User: What surface does this antibody Fv cover on its target, a tail assembly chaperone from Gemmobacter caeni?

Target: MRKISDLPFVKTNGKELHIWAPEVTGDYQKDCATGNAYAADLVKFMEETGNPTVFAHIVKAMPAKTGAVEIGFLTAIAMKAVGLRYPAA

Starting design: VH: EVQLVESGGGLVKPGGSLKLSCTASGFTFSSYSMSWVRQTPEKRLEWVAFIQYKGKYKYYPDTVKGRFTISRDNAENTLYLQMSSLKSEDTAIYYCARLYQPYFDYWGLGTTLTVSS VL: DIQMTQSPSSLSASLGGRVTITCKASQDVRDDVAWYQHKPGKGPRLLIHYASTLAPGIPSRFSGSGSGRDYSFSISNLEPEDVATYYCLQTFDPRSFGAGTKLELK

Co-folded model of the target and the binder:
């Protein structure tokens, strides 16, 4: 079974686990796409582990002012929840 | 009322096989992921199998991987644990447990497996 | 794997008294801790989830607290039916139980 540290946006610094440490480039389209890919990985992780609470912990760890990675991530999860699939807006 | 009733426990020699069953009632079984959890003679609780609510994902700890198979029949509201290559360390009370994500909210009464010569 | 170190392994207390059981996680488990009561011949019973939230139908004399790595479970106004073994469970990543605490009455 995969662990939280196996997720691409999770980083470990010594004893500390940073549950939301995304790669950010500043390019809106690239960062949205990164967020979409992270969301797909998280959805698979939650299905595999039966532990959806990890999503709440990730959202809690996001910065108050969300960037393109966070928007891409949250939007992709929301679209999955309502059954929408868009390759582009 | 949520009910989980395990059956199929017994005495088995090392290397033997046994299949446990758990019949569920009082809830929509197909909406819940399920697990088997065992209590050893030392009174430790150990998770031994997980199955996703539709059966798509199954997971086992290394101690039982390759020897135990969890399955479910959502039409019959029944959870199964097929155990093979049994060892004395597998002696335990086996509980059927419902996941109310991420914790186990309802458990059965348990069924006892004894593995001895 | 996340280890839950539960203390004490056993304890004895008087009727009407109060006891406290602790679990220390090997890493921060983000309050994803549940507490169970287990009596012989019965299945475990969920008492507390998310560190401090009482499960439905559980009396308020049971309580939970803690954060990070350090969690506590308490029973006040001890009654005869509280004789049981108590377990903590972390569900953050993925799931692991404490070793249990056997509670007896004097």
């Amino acid at each position: 079974m995969r662990k939280i540290s196996d997720l691409p946006f999770v980083k470990t610094n010594g004893k500390e686990l940073h549950i939301w440490a995304p790669e950010v480039t500043g390019d809106y389209q690239k960062d949205c796409a990164t967020g979409n890919a992270y969301a797909a990985d998280l959805v698979k992780f939650m299905e595999e582990t039966g532990n959806p609470t990890v999503f709440a912990h990730i959202v809690k760890a996001m910065p108050a002012k969300t960037g393109a990675v966070e928007i891409g991530f949250l939007t992709a999860i929301a679209m999955k929840a309502v059954g929408l699939r868009y390759p582009a807006a | 009322e949520v009910q989980l009733v395990e059956s199929g426990g017994g005495l088995v020699k090392p290397g033997g096989s046994l299949k446990l069953s758990c019949t569920a009632s009082g809830f929509t079984f197909s909406s819940y992921s399920m697990s088997w959890v065992r209590q050893t003679p030392e009174k430790r609780l150990e998770w031994v199998a997980f199955i996703q609510y539709k059966g798509k994902y199954k997971y086992y700890p290394d101690t039982v991987k390759g020897r135990f198979t969890i399955s479910r029949d959502n039409a019959e509201n029944t959870l199964y644990l097929q155990m093979s290559s049994l060892k004395s360390e597998d002696t335990a009370i086996y509980y059927c447990a419902r996941l109310y994500q991420p914790y186990f909210d309802y458990w059965g009464l348990g069924t006892t497996l004894t593995v001895s010569s | 794997d996340i280890q839950m170190t539960q203390s004490p392994s056993s304890l004895s207390a008087s009727l009407g008294g109060r006891v406290t059981i602790t679990c220390k996680a090997s890493q921060d488990v983000r309050d994803d801790v549940a507490w169970y009561q287990h009596k012989p011949g019965k299945g475990p019973r969920l008492l507390i989830h998310y560190a401090s939230t009482l499960a439905p139908g559980i009396p308020s004399r049971f309580s939970g607290s803690g954060s990070g790595r350090d969690y506590s479970f308490s029973i006040s106004n001890l009654e005869p039916e509280d004789v049981a073994t108590y377990y903590c469970l972390q569900t953050f990543d993925p799931r692991s139980f404490g070793a249990g605490t056997k509670l007896e009455l004097k």

Expert: It covers a patch formed by the target's N-terminus (Met1 to Ile4), Leu17 and Ile19, and the stretch from Glu47 to His57, where a loop joins two helices. VH lies mainly against Met1, Glu47, Glu48 and the loop, while VL reaches the N-terminus, the loop and the area around His57.

All structures and binding outcomes here are computed, not measured. Numbering runs sequentially along each chain, without an antibody scheme. Binder residues carry VH or VL, and the others are the target's. Each step is compared with the working design, the best one so far.

User: What happens with VH Tyr57 to Phe plus VL Phe92 to Leu?

Expert: VH Tyr57 rests against Glu47 and Glu48. VL Phe92 nestles among Ile4, Ile19 and His57, and its backbone hydrogen-bonds to Asn51. The pair comes out behind in the prediction, with no reliable placement on the target. Losing either the hydroxyl or the ring in that largely nonpolar spot could be responsible.

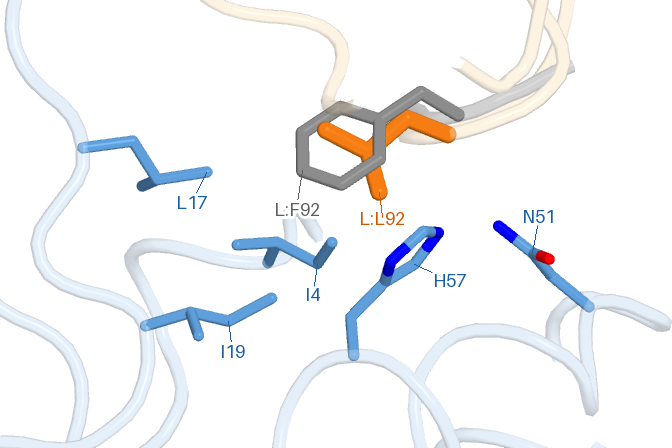
VL Phe92 to Leu near Ile4, Ile19, Asn51 and His57, with the old side chain gray, the new one orange and target residues blue. Each close-up shows one of several predicted models, with close polar atoms joined by dashes; some don't hold up in repeat predictions, and the text doesn't count them.

User: And VL Thr91 to Gln on its own?

Expert: VL Thr91 hydrogen-bonds to Asn51 through its backbone. Predicted binding is reduced, and the pose becomes uncertain. Glutamine has the same backbone, so perhaps its longer side chain disturbs the shape of CDR-L3.

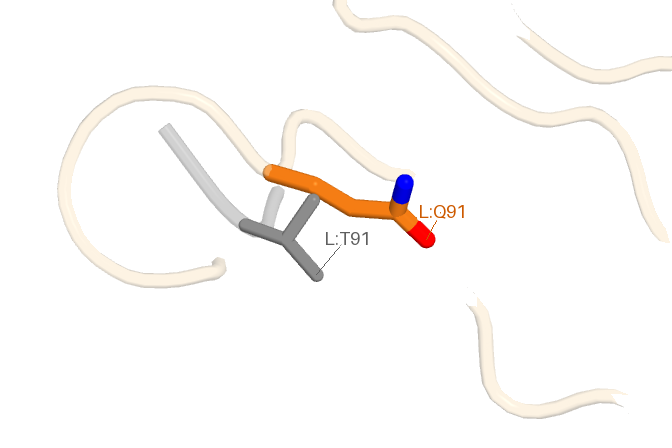
VL Thr91 to Gln, with no target residue near enough to be drawn.

User: What about VH Lys56 to Arg with VH Leu99 to Phe?

Expert: VH Lys56 has no lasting contact with the target, and VH Leu99 only grazes Gly50. This variant falls behind in the prediction and finds no dependable pose. The added bulk might crowd CDR-H3, but such sparse contacts don't explain the result.

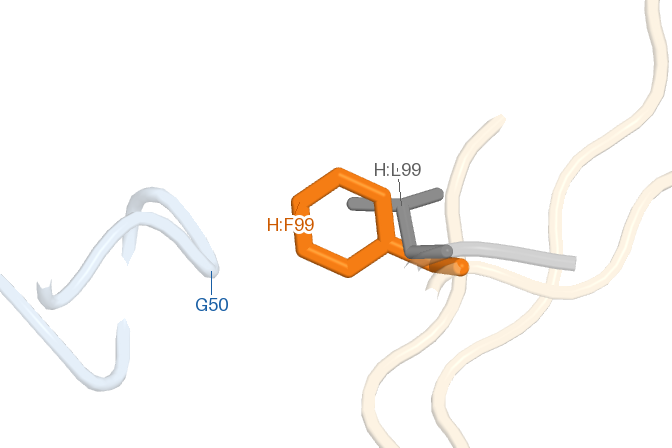
VH Leu99 to Phe beside Gly50.

User: Next comes VL Asp93 to Gln with VL Pro94 to Val.

Expert: VL Asp93 lies against Lys3 and Ile4 and hydrogen-bonds to the Ile4 backbone, while VL Pro94 touches Met1. The mutations reduce predicted binding and leave the docking unresolved. Glutamine may be too long for that hydrogen bond, and it removes a negative charge near Lys3, though the valine could also matter.

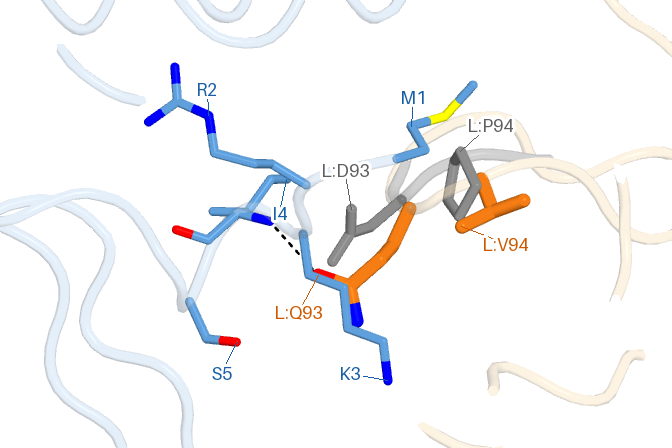
VL Asp93 to Gln and VL Pro94 to Val along Met1 to Ser5.

User: How do VH Phe50 to Tyr and VH Tyr59 to Phe fare?

Expert: VH Phe50 sits on Gly50, and VH Tyr59 on Met1 and Glu48. Predicted binding is essentially unchanged, so the starting sequence remains the working design. VH Tyr50 adds a hydrogen bond to the Glu47 backbone and touches Glu48 as well as Gly50. VH Phe59 keeps the tyrosine's partners, which suggests the ring does most of the work there.

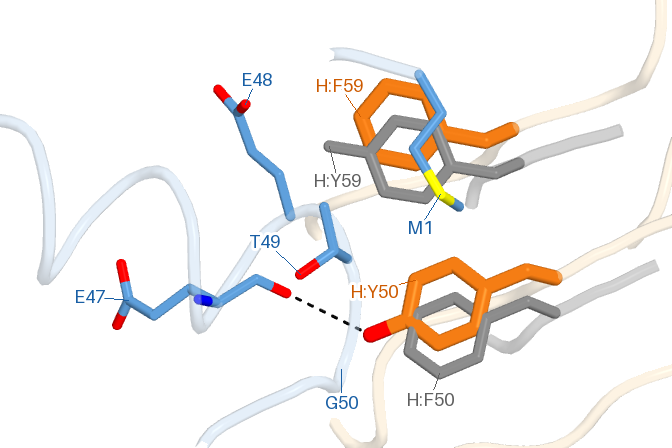
VH Phe50 to Tyr and VH Tyr59 to Phe near Met1 and Glu47 to Gly50.

User: What does VH Tyr57 to Leu do?

Expert: It replaces the ring lying against Glu47 and Glu48. The design comes out behind in the prediction, without a trustworthy pose. A broad ring with a polar tip probably suits these exposed glutamates better than a branched hydrocarbon does.

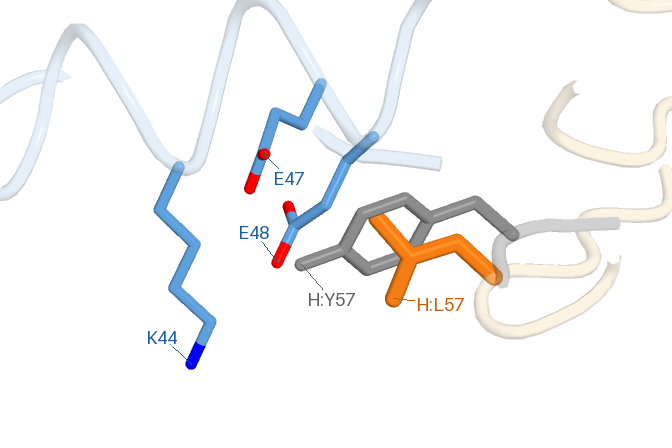
VH Tyr57 to Leu near Lys44, Glu47 and Glu48.

User: And VH Tyr53 to Arg with VH Pro102 to Gln?

Expert: VH Tyr53 makes no consistent contact, and VH Pro102 leans on Asn51. Predicted binding is improved, and both mutations enter the working design. VH Gln102 still touches Asn51 and now also meets Thr53, with a hydrogen bond. VH Arg53 has no stable partner in this structure, although its charge may suit the acidic helix. Either change could supply the gain.

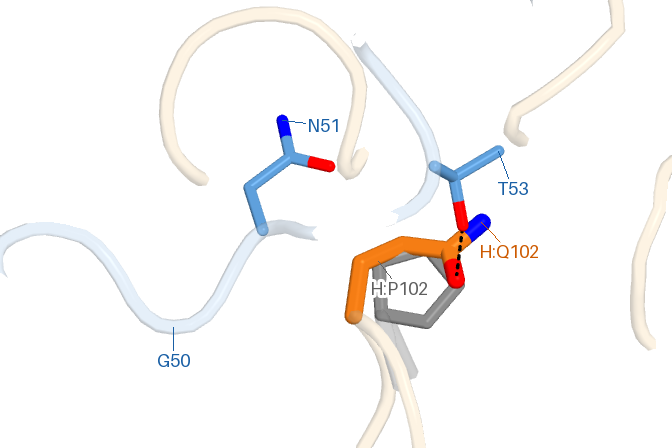
VH Pro102 to Gln beside Gly50, Asn51 and Thr53.

User: From there, what about VH Gln102 to Ser with VL Tyr50 to Ser?

Expert: VH Gln102 has those contacts with Asn51 and Thr53, whereas VL Tyr50 has no regular partner. The pair comes out ahead in the prediction and is carried forward. VH Ser102 keeps only a contact with Thr53, without the hydrogen bond, and VL Ser50 has no steady one. Smaller side chains might let the chains settle better, but the contacts don't account for the gain.

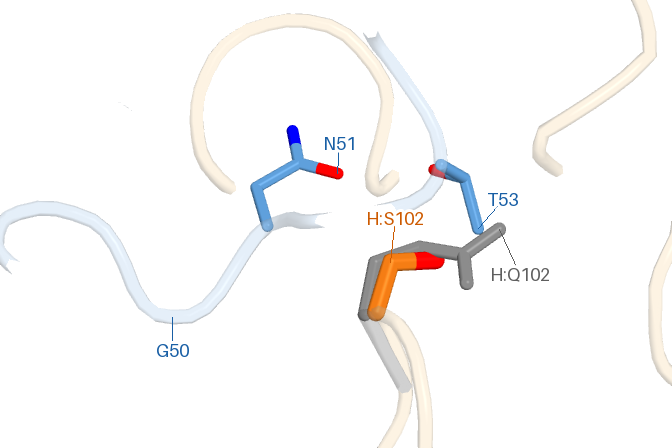
VH Gln102 to Ser beside Gly50, Asn51 and Thr53.

User: What happens with VH Tyr57 to Ser?

Expert: In the working design, this tyrosine spans Lys44, Glu47 and Glu48. Serine reduces predicted binding, so the tyrosine stays. VH Ser57 hydrogen-bonds to the Glu47 backbone, and VH Lys56 gains a salt bridge with Glu47. These apparently cannot replace the ring's broad coverage of the helix, a reading that fits the leucine result too.

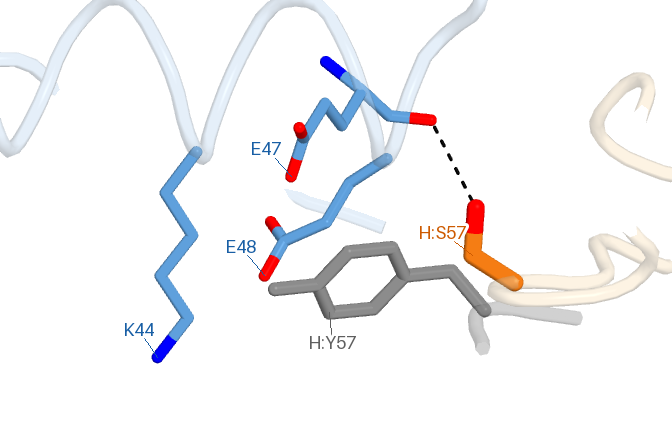
VH Tyr57 to Ser near Lys44, Glu47 and Glu48.

User: How about VL Arg30 to Phe with VL Thr91 to Lys?

Expert: VL Arg30 currently rests on His57, and VL Thr91 makes its backbone bond to Asn51. The prediction puts this variant far behind. VL Phe30 touches Leu17, Ile19 and His57, while VL Lys91 bonds to Thr53 instead of Asn51. VH Tyr59 gains contact with Glu48, and VH Ser102 shifts from Thr53 to the Gly50 backbone, which VL Arg95 releases. As with glutamine, a long side chain at VL 91 may upset the fit around the target's loop, although the phenylalanine's share is unknown.

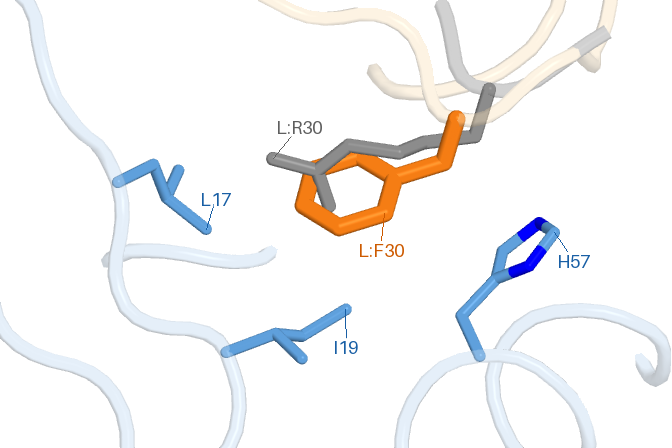
VL Arg30 to Phe near Leu17, Ile19 and His57.

User: And VL Asp32 to Val with VL Phe92 to Ala?

Expert: VL Asp32 touches and hydrogen-bonds to His57, and VL Phe92 fills the space among Ile4, Ile19 and His57. Predicted binding is greatly reduced, and no credible pose emerges. Valine cannot make the side-chain hydrogen bond and alanine cannot fill the space, so His57 probably loses both kinds of support.

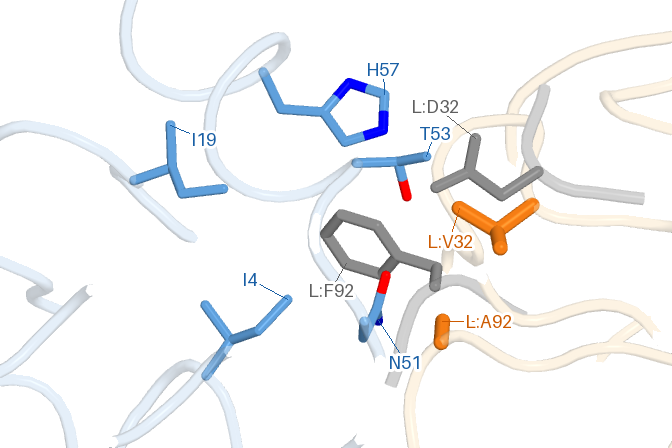
VL Asp32 to Val and VL Phe92 to Ala, overlaid on the earlier design's pose near Ile4, Ile19, Asn51, Thr53 and His57.

User: What does VL Pro94 to Arg do?

Expert: The proline touches only Met1. Arginine comes out ahead in the prediction and joins the working design. It lies along Met1 and Lys3 and hydrogen-bonds to the Met1 backbone. VH Tyr59 picks up contact with Glu48, while VH Trp47 leaves Met1. Arginine's reach and hydrogen-bond donors likely suit the exposed backbone at the target's N-terminus, despite the positive charges nearby.

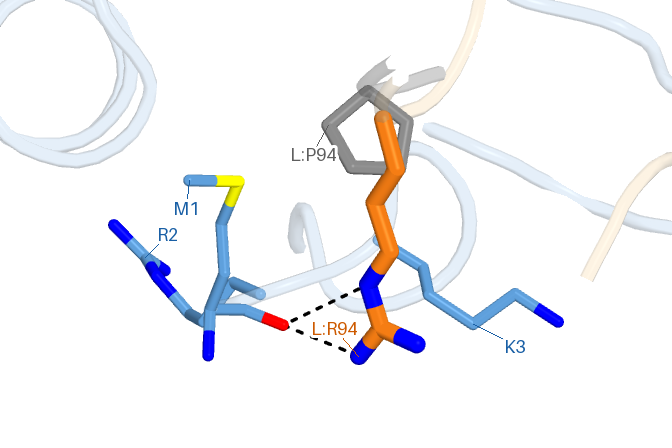
VL Pro94 to Arg beside Met1, Arg2 and Lys3.

User: What about VH Tyr59 to Leu?

Expert: The tyrosine bridges Met1 and Glu48. With leucine, predicted binding is sharply reduced. VH Leu59 reaches only Met1, and although VH Trp47 returns to Met1, VH Phe50 loses Met1 and Glu48, and VH Gln52 loses a hydrogen bond to Glu47. Since phenylalanine kept both partners earlier, a flat ring here seems to hold its neighbors against the target as well.

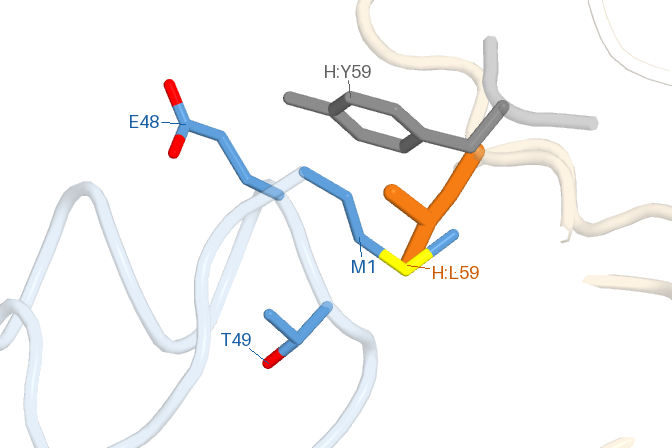
VH Tyr59 to Leu near Met1, Glu48 and Thr49.

User: How do VH Gln101 to Met and VL Phe92 to Asn fare?

Expert: VH Gln101 now rests on Thr53, and VL Phe92 still contacts Ile4, Ile19 and His57. Together the mutations come out behind in the prediction. VH Met101 only brushes Gly50 through Thr53, and VH Ser102 loses Thr53. VL Asn92 preserves the backbone bond to Asn51 but none of the ring's packing. Looser contact at either site could explain the decline.

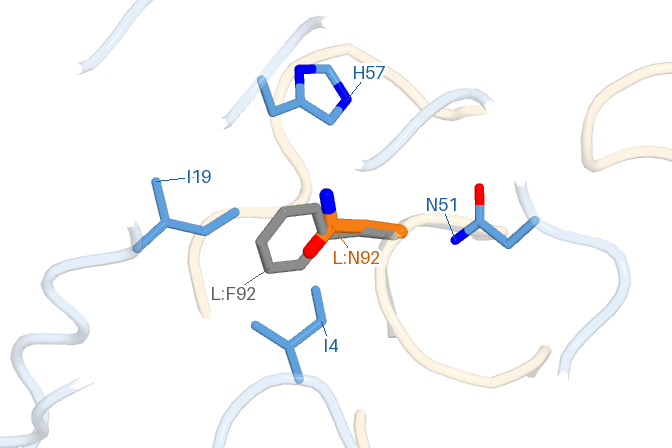
VL Phe92 to Asn near Ile4, Ile19, Asn51 and His57.

User: And VH Tyr59 to Lys with VL Phe92 to Gln?

Expert: These replace the ring on Met1 and Glu48 and the ring among Ile4, Ile19 and His57. The variant lands far behind in the prediction, with no convincing placement. Lysine could in principle pair with Glu48, but flexible polar side chains are probably poor substitutes for these flat packing surfaces.

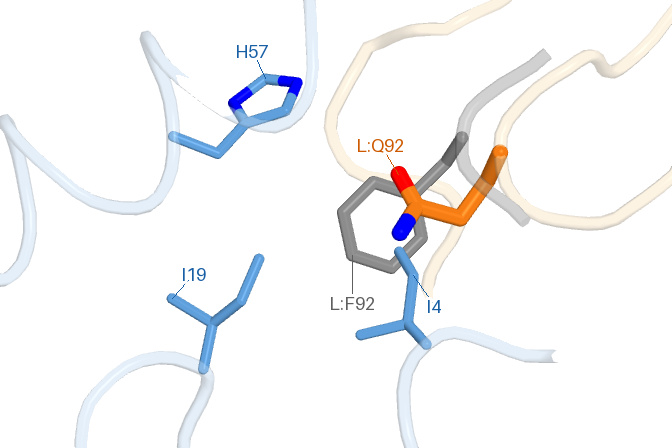
VL Phe92 to Gln, overlaid on the earlier design's pose near Ile4, Ile19 and His57.

User: What happens with VL Arg94 to Lys?

Expert: The arginine touches Met1 and Lys3 and bonds to the Met1 backbone. Predicted binding is reduced, so arginine is retained. VL Lys94 keeps only the packing against Met1. As the charge is the same, arginine's advantage probably comes from the shape and hydrogen bonding of its guanidinium group.

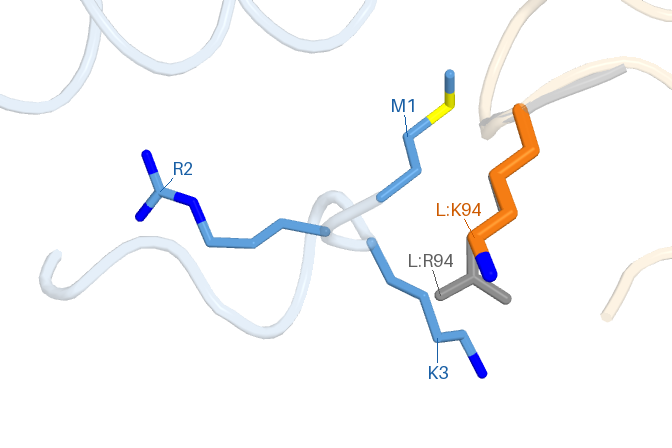
VL Arg94 to Lys beside Met1, Arg2 and Lys3.

User: What about VL Asp93 to Asn with VL Arg94 to Asn?

Expert: VL Asp93 holds Lys3 and Ile4, and VL Arg94 holds Met1 and Lys3. The pair lowers predicted binding by a large margin. VL Asn93 keeps its packing and hydrogen bond with Ile4, but VL Asn94 merely skims Met1 and Arg2, and VH Trp47 regains Met1. Neither asparagine engages Lys3, so the lost negative charge, the shorter reach or both may be responsible.

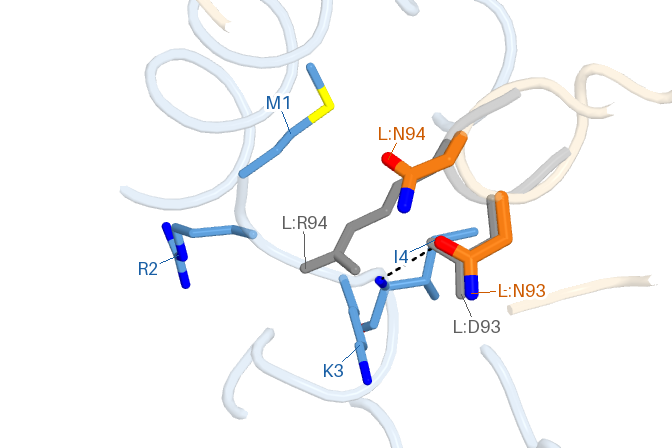
VL Asp93 to Asn and VL Arg94 to Asn along Met1 to Ile4.

User: Which design is best overall?

Expert: The one carrying VH Tyr53 to Arg, VH Pro102 to Ser, VL Tyr50 to Ser and VL Pro94 to Arg. It comes out far ahead of the start in the prediction, with a confidently modelled interface in which VH Arg53 now forms a salt bridge with Glu47.

Final design: VH: EVQLVESGGGLVKPGGSLKLSCTASGFTFSSYSMSWVRQTPEKRLEWVAFIQRKGKYKYYPDTVKGRFTISRDNAENTLYLQMSSLKSEDTAIYYCARLYQSYFDYWGLGTTLTVSS VL: DIQMTQSPSSLSASLGGRVTITCKASQDVRDDVAWYQHKPGKGPRLLIHSASTLAPGIPSRFSGSGSGRDYSFSISNLEPEDVATYYCLQTFDRRSFGAGTKLELK

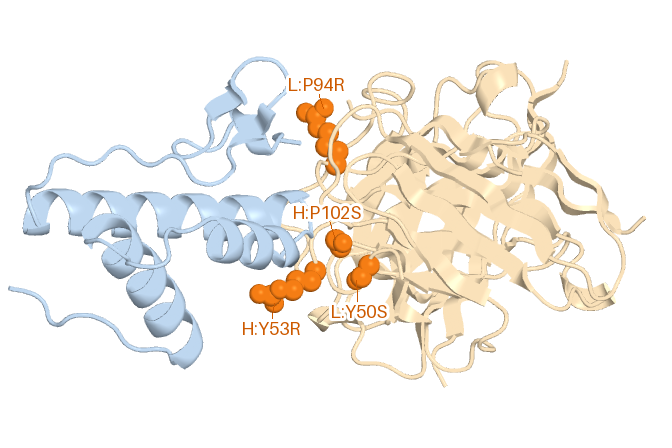
The whole final complex, with the target pale blue, the binder pale orange and side chains that differ from the start as orange spheres.

User: So what does this target want from a binder?

Expert: The predictions favor aromatic rings over the acidic helix and Met1, with tyrosine at VH 57 and a ring at VH 59, supported by VH Phe50. VH Gln52 and VH Arg53 give Glu47 polar partners. At the N-terminus, they favor arginine at VL 94, beside VL Asp93 bonding to the Ile4 backbone.

Around Ile4, Ile19 and His57, the favored design keeps VL Phe92 and VL Asp32. Every variant replacing VL Phe92 falls behind in the prediction, though each also carries another mutation. The target's Thr49 to Thr53 stretch is met by VL Arg95, compact VL Thr91, VH Gln101 and small VH Ser102.

The predictions argue against long side chains at VL 91, nonaromatic ones at VH 57 or VH 59, and lysine in place of VL Arg94. They also caution against giving up broad packing for a new hydrogen bond or salt bridge.